Designing an antibody Fv against a DUF1488 family protein

The binder covers a surface built mostly from strands, with adjoining loops, where hydrophobic side chains lie among polar and charged ones. The target is a DUF1488 family protein from Burkholderiales. All structures and binding effects here are model predictions, and experiments could tell a different story.

Target sequence: MTEHDDDPESDFIESPLSQSVFRNGVAVRVEIYGDSRGGWILEIVDAANTSHVWNEHFETDQQALAEALRALDEEPLTFLGRATDRPLN

Starting heavy and light chains: VH: EVQLQQPGPVLVKPGASVRMSCKASGYTSTLFLVNWVKQSHGKSLEWIGIILSRGGSTKYNQKFKGKATLTVDTSSSTAYMELNSLTSEDSAVYYCTRKDLPEPGEPAKYYWGQGTSVTVSS VL: DVVLTQTPLSLPVNIGDQASISCKSTKSLVDEDRVASLDWYLQKPGQSPQLLIYLVSNRFSGVPDRFSGSGSGTDFTLKISRVEAEDLGVYYCFQRDYGYTFGSGTKLEIK

Modelled complex:
Amino acid sequence: MTEHDDDPESDFIESPLSQSVFRNGVAVRVEIYGDSRGGWILEIVDAANTSHVWNEHFETDQQALAEALRALDEEPLTFLGRATDRPLN
Amino acid sequence: EVQLQQPGPVLVKPGASVRMSCKASGYTSTLFLVNWVKQSHGKSLEWIGIILSRGGSTKYNQKFKGKATLTVDTSSSTAYMELNSLTSEDSAVYYCTRKDLPEPGEPAKYYWGQGTSVTVSS
Amino acid sequence: DVVLTQTPLSLPVNIGDQASISCKSTKSLVDEDRVASLDWYLQKPGQSPQLLIYLVSNRFSGVPDRFSGSGSGTDFTLKISRVEAEDLGVYYCFQRDYGYTFGSGTKLEIK
Repeated sequence: MTEHDDDPESDFIESPLSQSVFRNGVAVRVEIYGDSRGGWILEIVDAANTSHVWNEHFETDQQALAEALRALDEEPLTFLGRATDRPLN
Repeated sequence: EVQLQQPGPVLVKPGASVRMSCKASGYTSTLFLVNWVKQSHGKSLEWIGIILSRGGSTKYNQKFKGKATLTVDTSSSTAYMELNSLTSEDSAVYYCTRKDLPEPGEPAKYYWGQGTSVTVSS
Repeated sequence: DVVLTQTPLSLPVNIGDQASISCKSTKSLVDEDRVASLDWYLQKPGQSPQLLIYLVSNRFSGVPDRFSGSGSGTDFTLKISRVEAEDLGVYYCFQRDYGYTFGSGTKLEIK
């Protein structure tokens, strides 16, 4: 049962698996987009609003999410994000 | 620096069609999303639809199906919207907004065009 | 269809005040432990809308830290900790979970 179904004729889909993730001390937003050709785009947006976009596309949105989680586990410092130009204290 | 260029005001007759462009200049990603938004005078914003540069995949607000057609030309970094069968209810400012999905390590960038004012005269 | 209802419709403030804007959805925007695809925009007088907050609480690039967003389910809030003159305009929430819809708008104005 899909709760995001607007129109069965649409061929652009934002995955309901898009989510915020806090993992290994790193907070990011995972964005996953799809189309009718079956390719899913994976983007991770870090706390400094830097996008990390995968060049490949994925057959399923679950595979895209799994890759995001793998990347956060294996390379957490890549997604740490830079502090703002106003450091705390 | 990326700038979104939309055409200036247009005046059209009822029943006609209009096609407006949304062109990015400067650095251009080949992977981008363009949304189109309608703002009637004194009213809230209405989302019309979205197009993905890869494959030209679209999703429309049901209200605008049959009214609006979205296309994209990635080689010129330009998105288009065509409105058909115009009536006075179509008189509005039409904005495009674009999300570039850049190379890794750069922030996702959002741009708004300044809008195209469409007036459908009686 | 999902309707986003903003309150108040008009919010008069003095410079330096805290401001709080509510956005309520007729349907819960997420099913589980996920964050809603709910954004906030500001349209300043004579300008196109600009993104302030995406995905409930993430400030977009260049947005001052006096802006903060929060909420879940059906209830979302934008707060401005110290209103400045440049903050005046109409604020819209926007959801992408069930179609794409804008809220009714909240005009932030001096008085």

Numbering runs sequentially along each chain, not by an antibody scheme. Each design is built on, and compared with, the best so far, called the working design.

1. What happens with heavy Ser29→Tyr/Gly55→Trp, when Ser29 has no lasting target contact and Gly55, in CDR-H2, only brushes target Arg37? Predicted affinity is higher, and both substitutions stay. Tyr29 remains uninvolved, while Trp55 lies against target Gly34, Asp35, Gly38, Gly39 and Ile41. Glycines leave room for a broad ring to approach the backbone, so tryptophan probably supplies the gain.

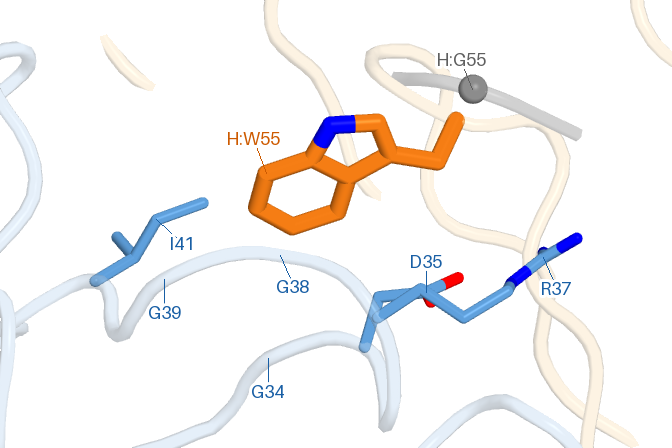
Heavy Gly55→Trp near target Gly34, Asp35, Gly39 and Ile41, with the old side chain gray, the new one orange and target residues blue. Only one of the repeated predictions is pictured each time, with dashes for its possible hydrogen bonds; some don't hold up in repeat predictions, and the text doesn't count them.

2. In CDR-L2, Ser57 is clear of the target and Phe60 rests against target Asn49, so what does light Ser57→Phe/Phe60→Ile do? The pair is predicted to be tolerated, with no clear change, and is not kept. Phe57 finds no partner and Ile60 still meets Asn49, suggesting that this contact needs no aromatic ring.

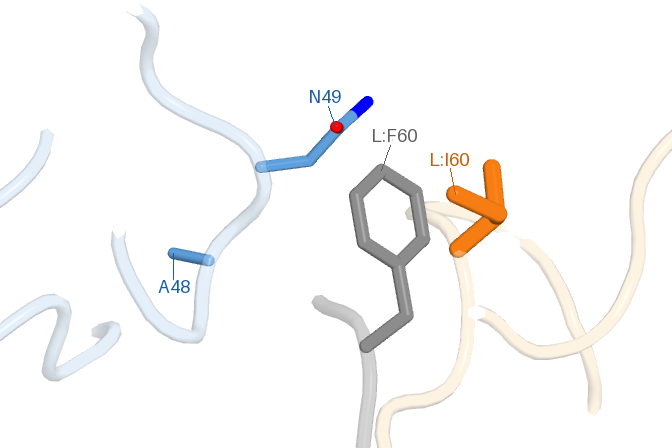
Light Phe60→Ile beside target Ala48 and Asn49.

3. Heavy Ala108 in CDR-H3 grazes target Thr50 and Ser51, and light framework Tyr54 grazes target Asp46, Ala47 and Ala48. How does heavy Ala108→Tyr/light Tyr54→Gly fare? It comes out ahead in the prediction and becomes the working design. The binder resettles, with Tyr108 covering target Asn49, Thr50 and Ser51, and light Asn58 reaching target Ala47 and Asn49. Removing one ring may make room for the other.

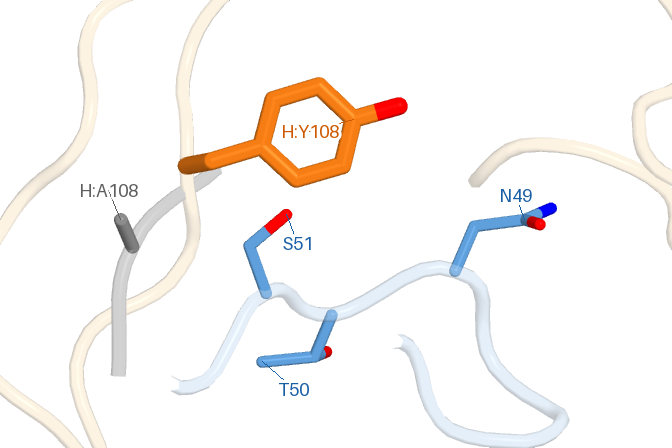
Heavy Ala108→Tyr with target Asn49, Thr50 and Ser51.

4. Heavy Leu52 contacts target Phe12, Gly34 and Ile41, heavy Trp55 covers the glycine-rich patch, and heavy Pro102 skims target Val53. What follows from heavy Leu52→Tyr/Trp55→Leu/Pro102→Leu? Predicted affinity is lower. Tyr52 keeps the same partners and Leu102 engages target Val53 and Asn55, but the binder moves and Leu55 retains only target Asp35. Losing the broad ring plausibly outweighs the additions.

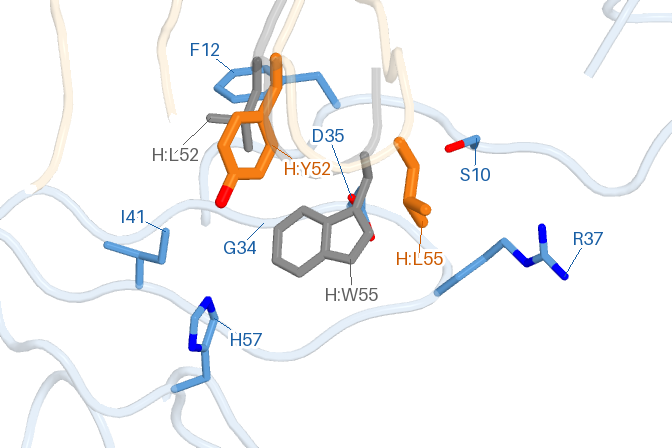
Heavy Trp55→Leu/Leu52→Tyr near target Phe12, Asp35 and Ile41, with the old binder laid onto the new pose.

5. What about heavy Ile50→Arg/Leu52→Ile with light Tyr98→Phe, where both heavy residues lean on target Phe12 and Tyr98 just reaches target Thr2? The combination is predicted to be severely damaging. The model cannot place this binder reliably, so its contacts are unknown. A long, charged arginine in the hydrophobic pocket for Phe12 is a reasonable suspect.

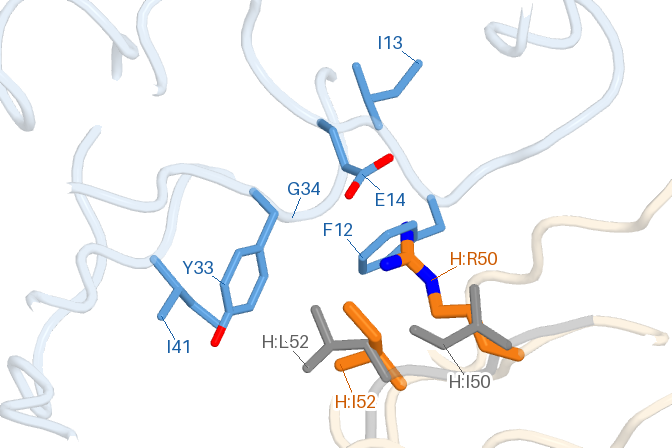
Heavy Leu52→Ile/Ile50→Arg near target Phe12, Tyr33 and Ile41, with the variant laid onto the earlier design's pose.

6. Heavy Arg54 hydrogen-bonds to the backbone of target Asn55, while heavy Ser57 touches target Asp11 and Phe12 and bonds to Asp35. Where does heavy Arg54→Thr/Ser57→Leu lead? It comes out far behind in the prediction. Thr54 loses touch, and Leu57 meets target Asp35 without a hydrogen bond. Losing these polar links may displace CDR-H2, since heavy Leu31 and Leu52 both leave target Ile41.

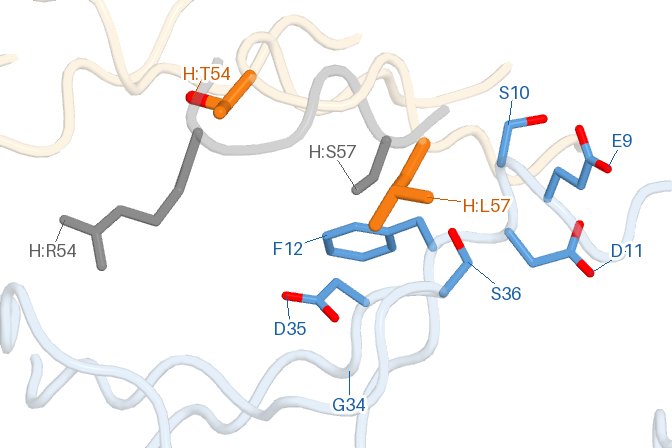
Heavy Ser57→Leu/Arg54→Thr with target Ser10, Asp11, Phe12 and Asp35.

7. With heavy Ile50 against target Phe12 and light Phe60 against target Asn49, what is the effect of heavy Ile50→Val/light Phe60→Met? Predicted affinity is much lower. Val50 still reaches Phe12, Met60 moves to target Ala48, and heavy Leu52 and Trp55 lose target Ile41 and Gly39, respectively. The smaller valine may seat Phe12 differently, though methionine could share responsibility.

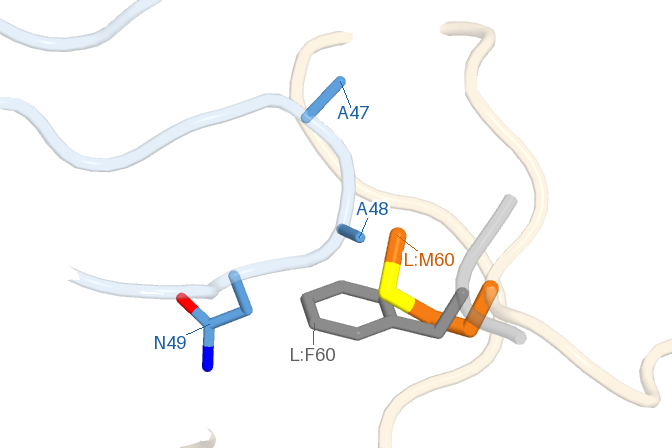
Light Phe60→Met near target Ala47, Ala48 and Asn49, with the old binder laid onto the new pose.

8. How does heavy Leu52→Phe/light Asp97→Gly perform, given that Leu52 spans target Phe12, Gly34 and Ile41 and Asp97 only skims target Arg29? It is predicted to be damaging. Gly97 makes no contact, Phe52 loses Gly34, and heavy Trp55 slips off target Gly39 and His57. The added ring may crowd the tryptophan, and removing an acid near Arg29 could also cost something.

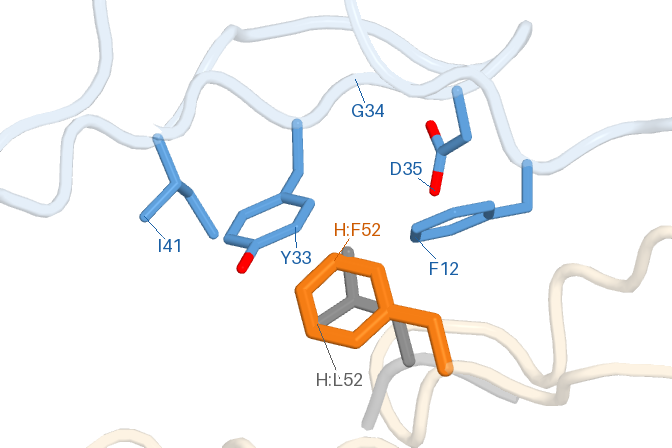
Heavy Leu52→Phe with target Phe12, Gly34 and Ile41.

9. Heavy Arg54 bonds to the backbone of target Asn55, and heavy Trp55 stretches from target Gly34 to His57. What comes of heavy Arg54→Ser/Trp55→Gly? The design falls far behind in the prediction. Ser54 has no regular partner and Gly55 merely brushes target Arg37. CDR-H3 gains hydrogen bonds as the binder moves, but these apparently cannot replace the lost CDR-H2 contacts.

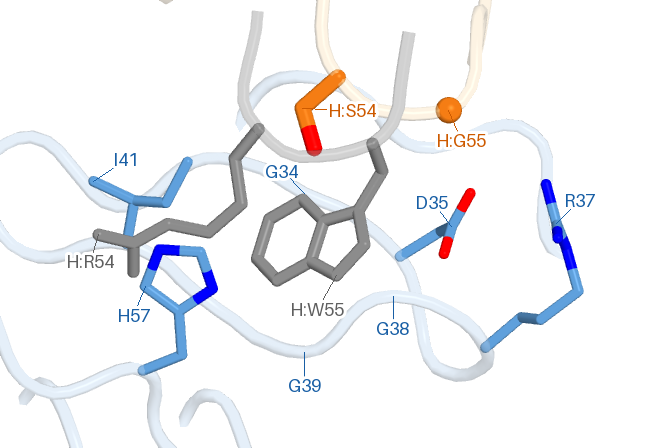
Heavy Trp55→Gly/Arg54→Ser near target Gly34, Arg37, Gly39, Ile41 and His57.

10. What does heavy Trp55→Leu/light Tyr100→Ile bring, with Trp55 on the glycine-rich patch and Tyr100, in CDR-L3, hydrogen-bonded to target Glu14? Predicted affinity is sharply lower. Leu55 touches only target Arg37, and Ile100, lacking a hydroxyl, lets go of Glu14. Two anchors probably weaken together as the binder shifts.

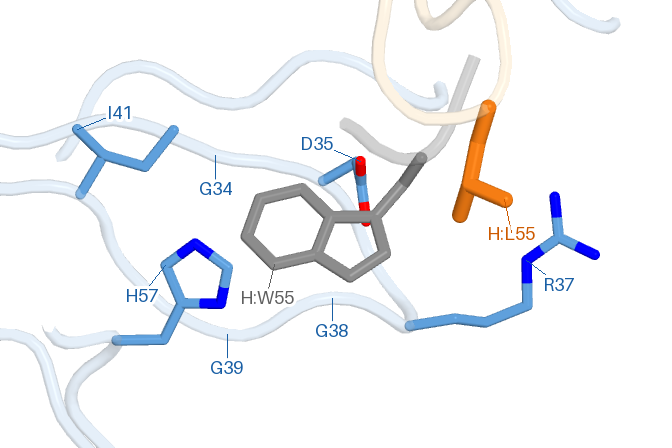
Heavy Trp55→Leu near target Gly34, Arg37, Gly39 and Ile41.

11. Heavy Leu52 meets target Phe12, Gly34 and Ile41, heavy Leu101 meets target Tyr33 and Val53, and the backbone of light Val35 bonds to target Arg29. What results from heavy Leu52→Val/Leu101→Phe with light Val35→Leu? It is predicted to be strongly damaging. Val52 keeps only Phe12, Phe101 trades Tyr33 for target Glu43 and Ser51, and Leu35 moves to target Ser20, Ala27 and Val28. The new contacts seem to come at the expense of central hydrophobic packing.

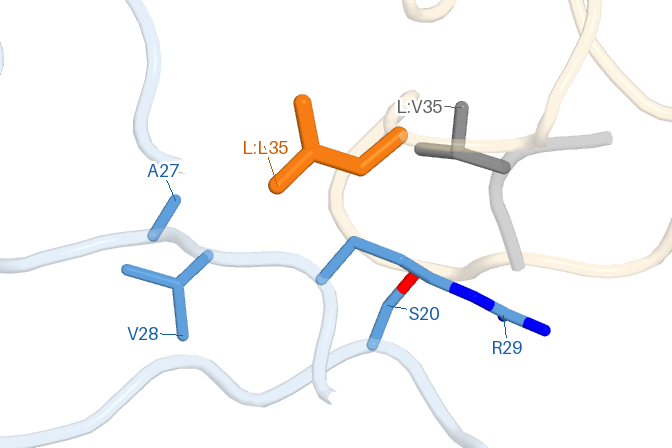
Light Val35→Leu with target Ser20, Ala27, Val28 and Arg29.

12. What about heavy Phe32→Tyr/light Arg59→Gln, where Phe32 stays off the target and the backbone of Arg59 bonds to target Asn49? Predicted affinity is higher, and both are carried forward. Tyr32 remains out of contact and Gln59 keeps the bond. Elsewhere, heavy Lys99 bonds to target Ser51 and heavy Pro102 pairs backbones with target Val53, so any benefit looks indirect.

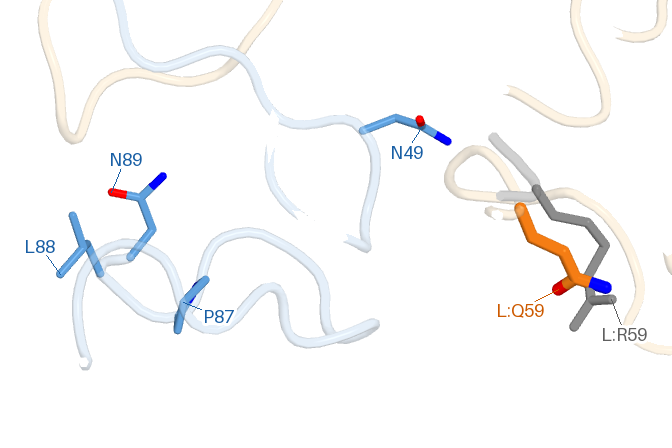
Light Arg59→Gln near target Asn49.

13. Light Ser37 hydrogen-bonds to target Arg29 and light Phe60 rests on target Asn49, so how does light Ser37→Ala/Phe60→Tyr compare? It comes out behind in the prediction. Ala37 cannot make the bond, Tyr60 only grazes Asn49, and heavy Pro102 loses its backbone pairing. Several small losses may add up.

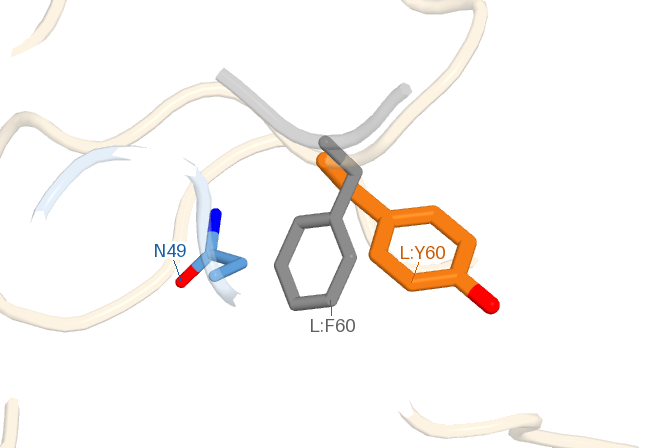
Light Phe60→Tyr beside target Asn49.

14. Heavy Thr58 pairs its backbone with target Ser10 and Phe12, while light Val35 touches target Ser20 and bonds to Arg29. What happens with heavy Thr58→Tyr/light Val35→Leu? Predicted affinity is lower. Tyr58 bonds to the backbone of target Asp7 and pairs with Asp11 and Phe12, while Leu35 bonds to Ser20 and reaches target Ala27. Heavy Pro102 again loses its pairing, but the contacts offer no clear explanation.

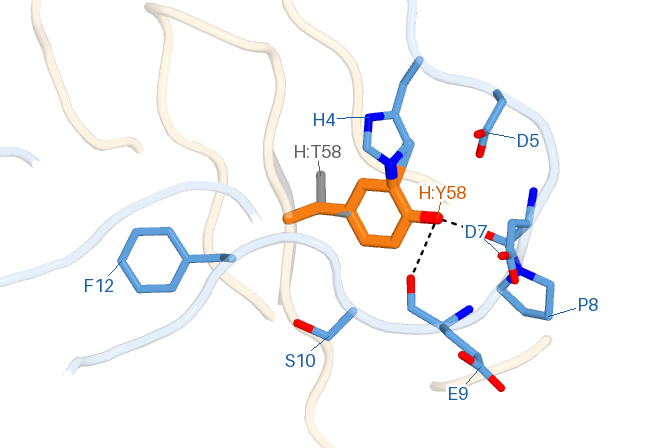
Heavy Thr58→Tyr near target Asp7, Ser10 and Phe12.

15. Heavy Thr30 has no target partner, light Arg34 touches target Gln19 and bonds to the backbone of Ser18, and the backbone of light Gln59 bonds to target Asn49. What does heavy Thr30→Asn with light Arg34→Gln/Gln59→Arg give? It is predicted to be advantageous and is kept. Asn30 stays clear, Arg59 retains the bond, and Gln34 lies against target Gln19 and Ser20, bonding to the latter's backbone. Neutral glutamine may sit better near target Arg29. The Pro102 pairing and the bonds from light Val35 and Ser37 to Arg29 disappear, so they seem dispensable.

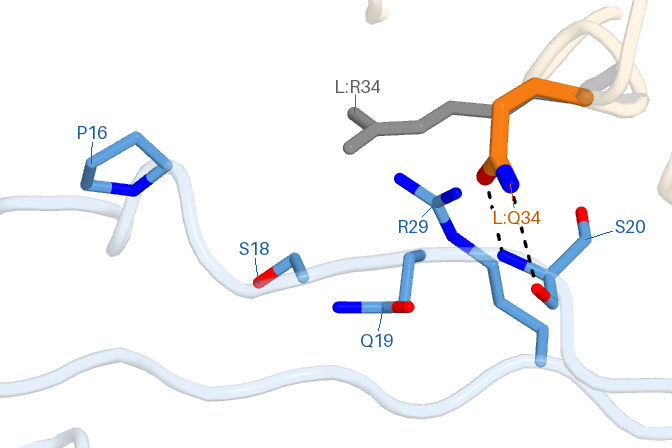
Light Arg34→Gln with target Ser18, Gln19, Ser20 and Arg29.

Design 15 is the best overall, far ahead of the start in the prediction and with a confidently modelled interface. It carries heavy Ser29→Tyr/Thr30→Asn/Phe32→Tyr/Gly55→Trp/Ala108→Tyr and light Arg34→Gln/Tyr54→Gly.

Final sequences: VH: EVQLQQPGPVLVKPGASVRMSCKASGYTYNLYLVNWVKQSHGKSLEWIGIILSRWGSTKYNQKFKGKATLTVDTSSSTAYMELNSLTSEDSAVYYCTRKDLPEPGEPYKYYWGQGTSVTVSS VL: DVVLTQTPLSLPVNIGDQASISCKSTKSLVDEDQVASLDWYLQKPGQSPQLLIGLVSNRFSGVPDRFSGSGSGTDFTLKISRVEAEDLGVYYCFQRDYGYTFGSGTKLEIK

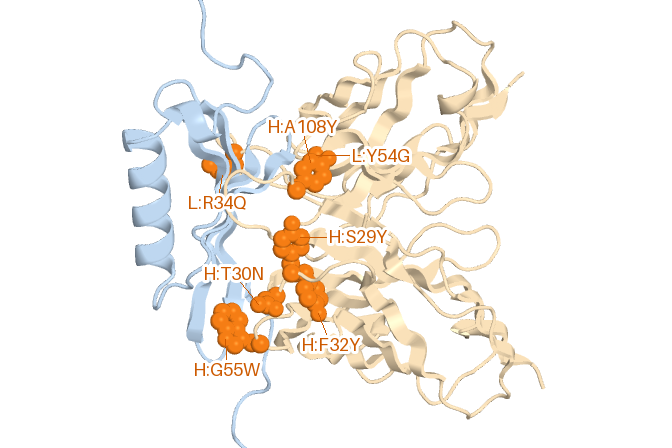
The final complex, with the target pale blue, the binder pale orange and side chains that differ from the start shown as orange spheres.

What does this target want? Substitutions always came in groups, so single-position preferences are inferences. The predictions favor aliphatic side chains around target Phe12, Tyr33 and Ile41, supplied by heavy Leu31, Leu33, Ile50 and Leu52. They favor broad rings at heavy 55, over the glycine-rich patch, and heavy 108, over target Asn49 to Ser51.

Polar partners complete the fit: heavy Arg54 for the backbone of target Asn55, heavy Ser57 for target Asp35, light Tyr100 for target Glu14 and light Gln34 for target Ser20. Heavy Lys59, heavy Lys99 and light Arg96 form salt bridges with target Glu14, Glu43 and Glu31, respectively, though these positions were never varied. The predictions argue against shrinking heavy 54 or 55, charging or trimming heavy 50, reshaping heavy 52, and enlarging light 35.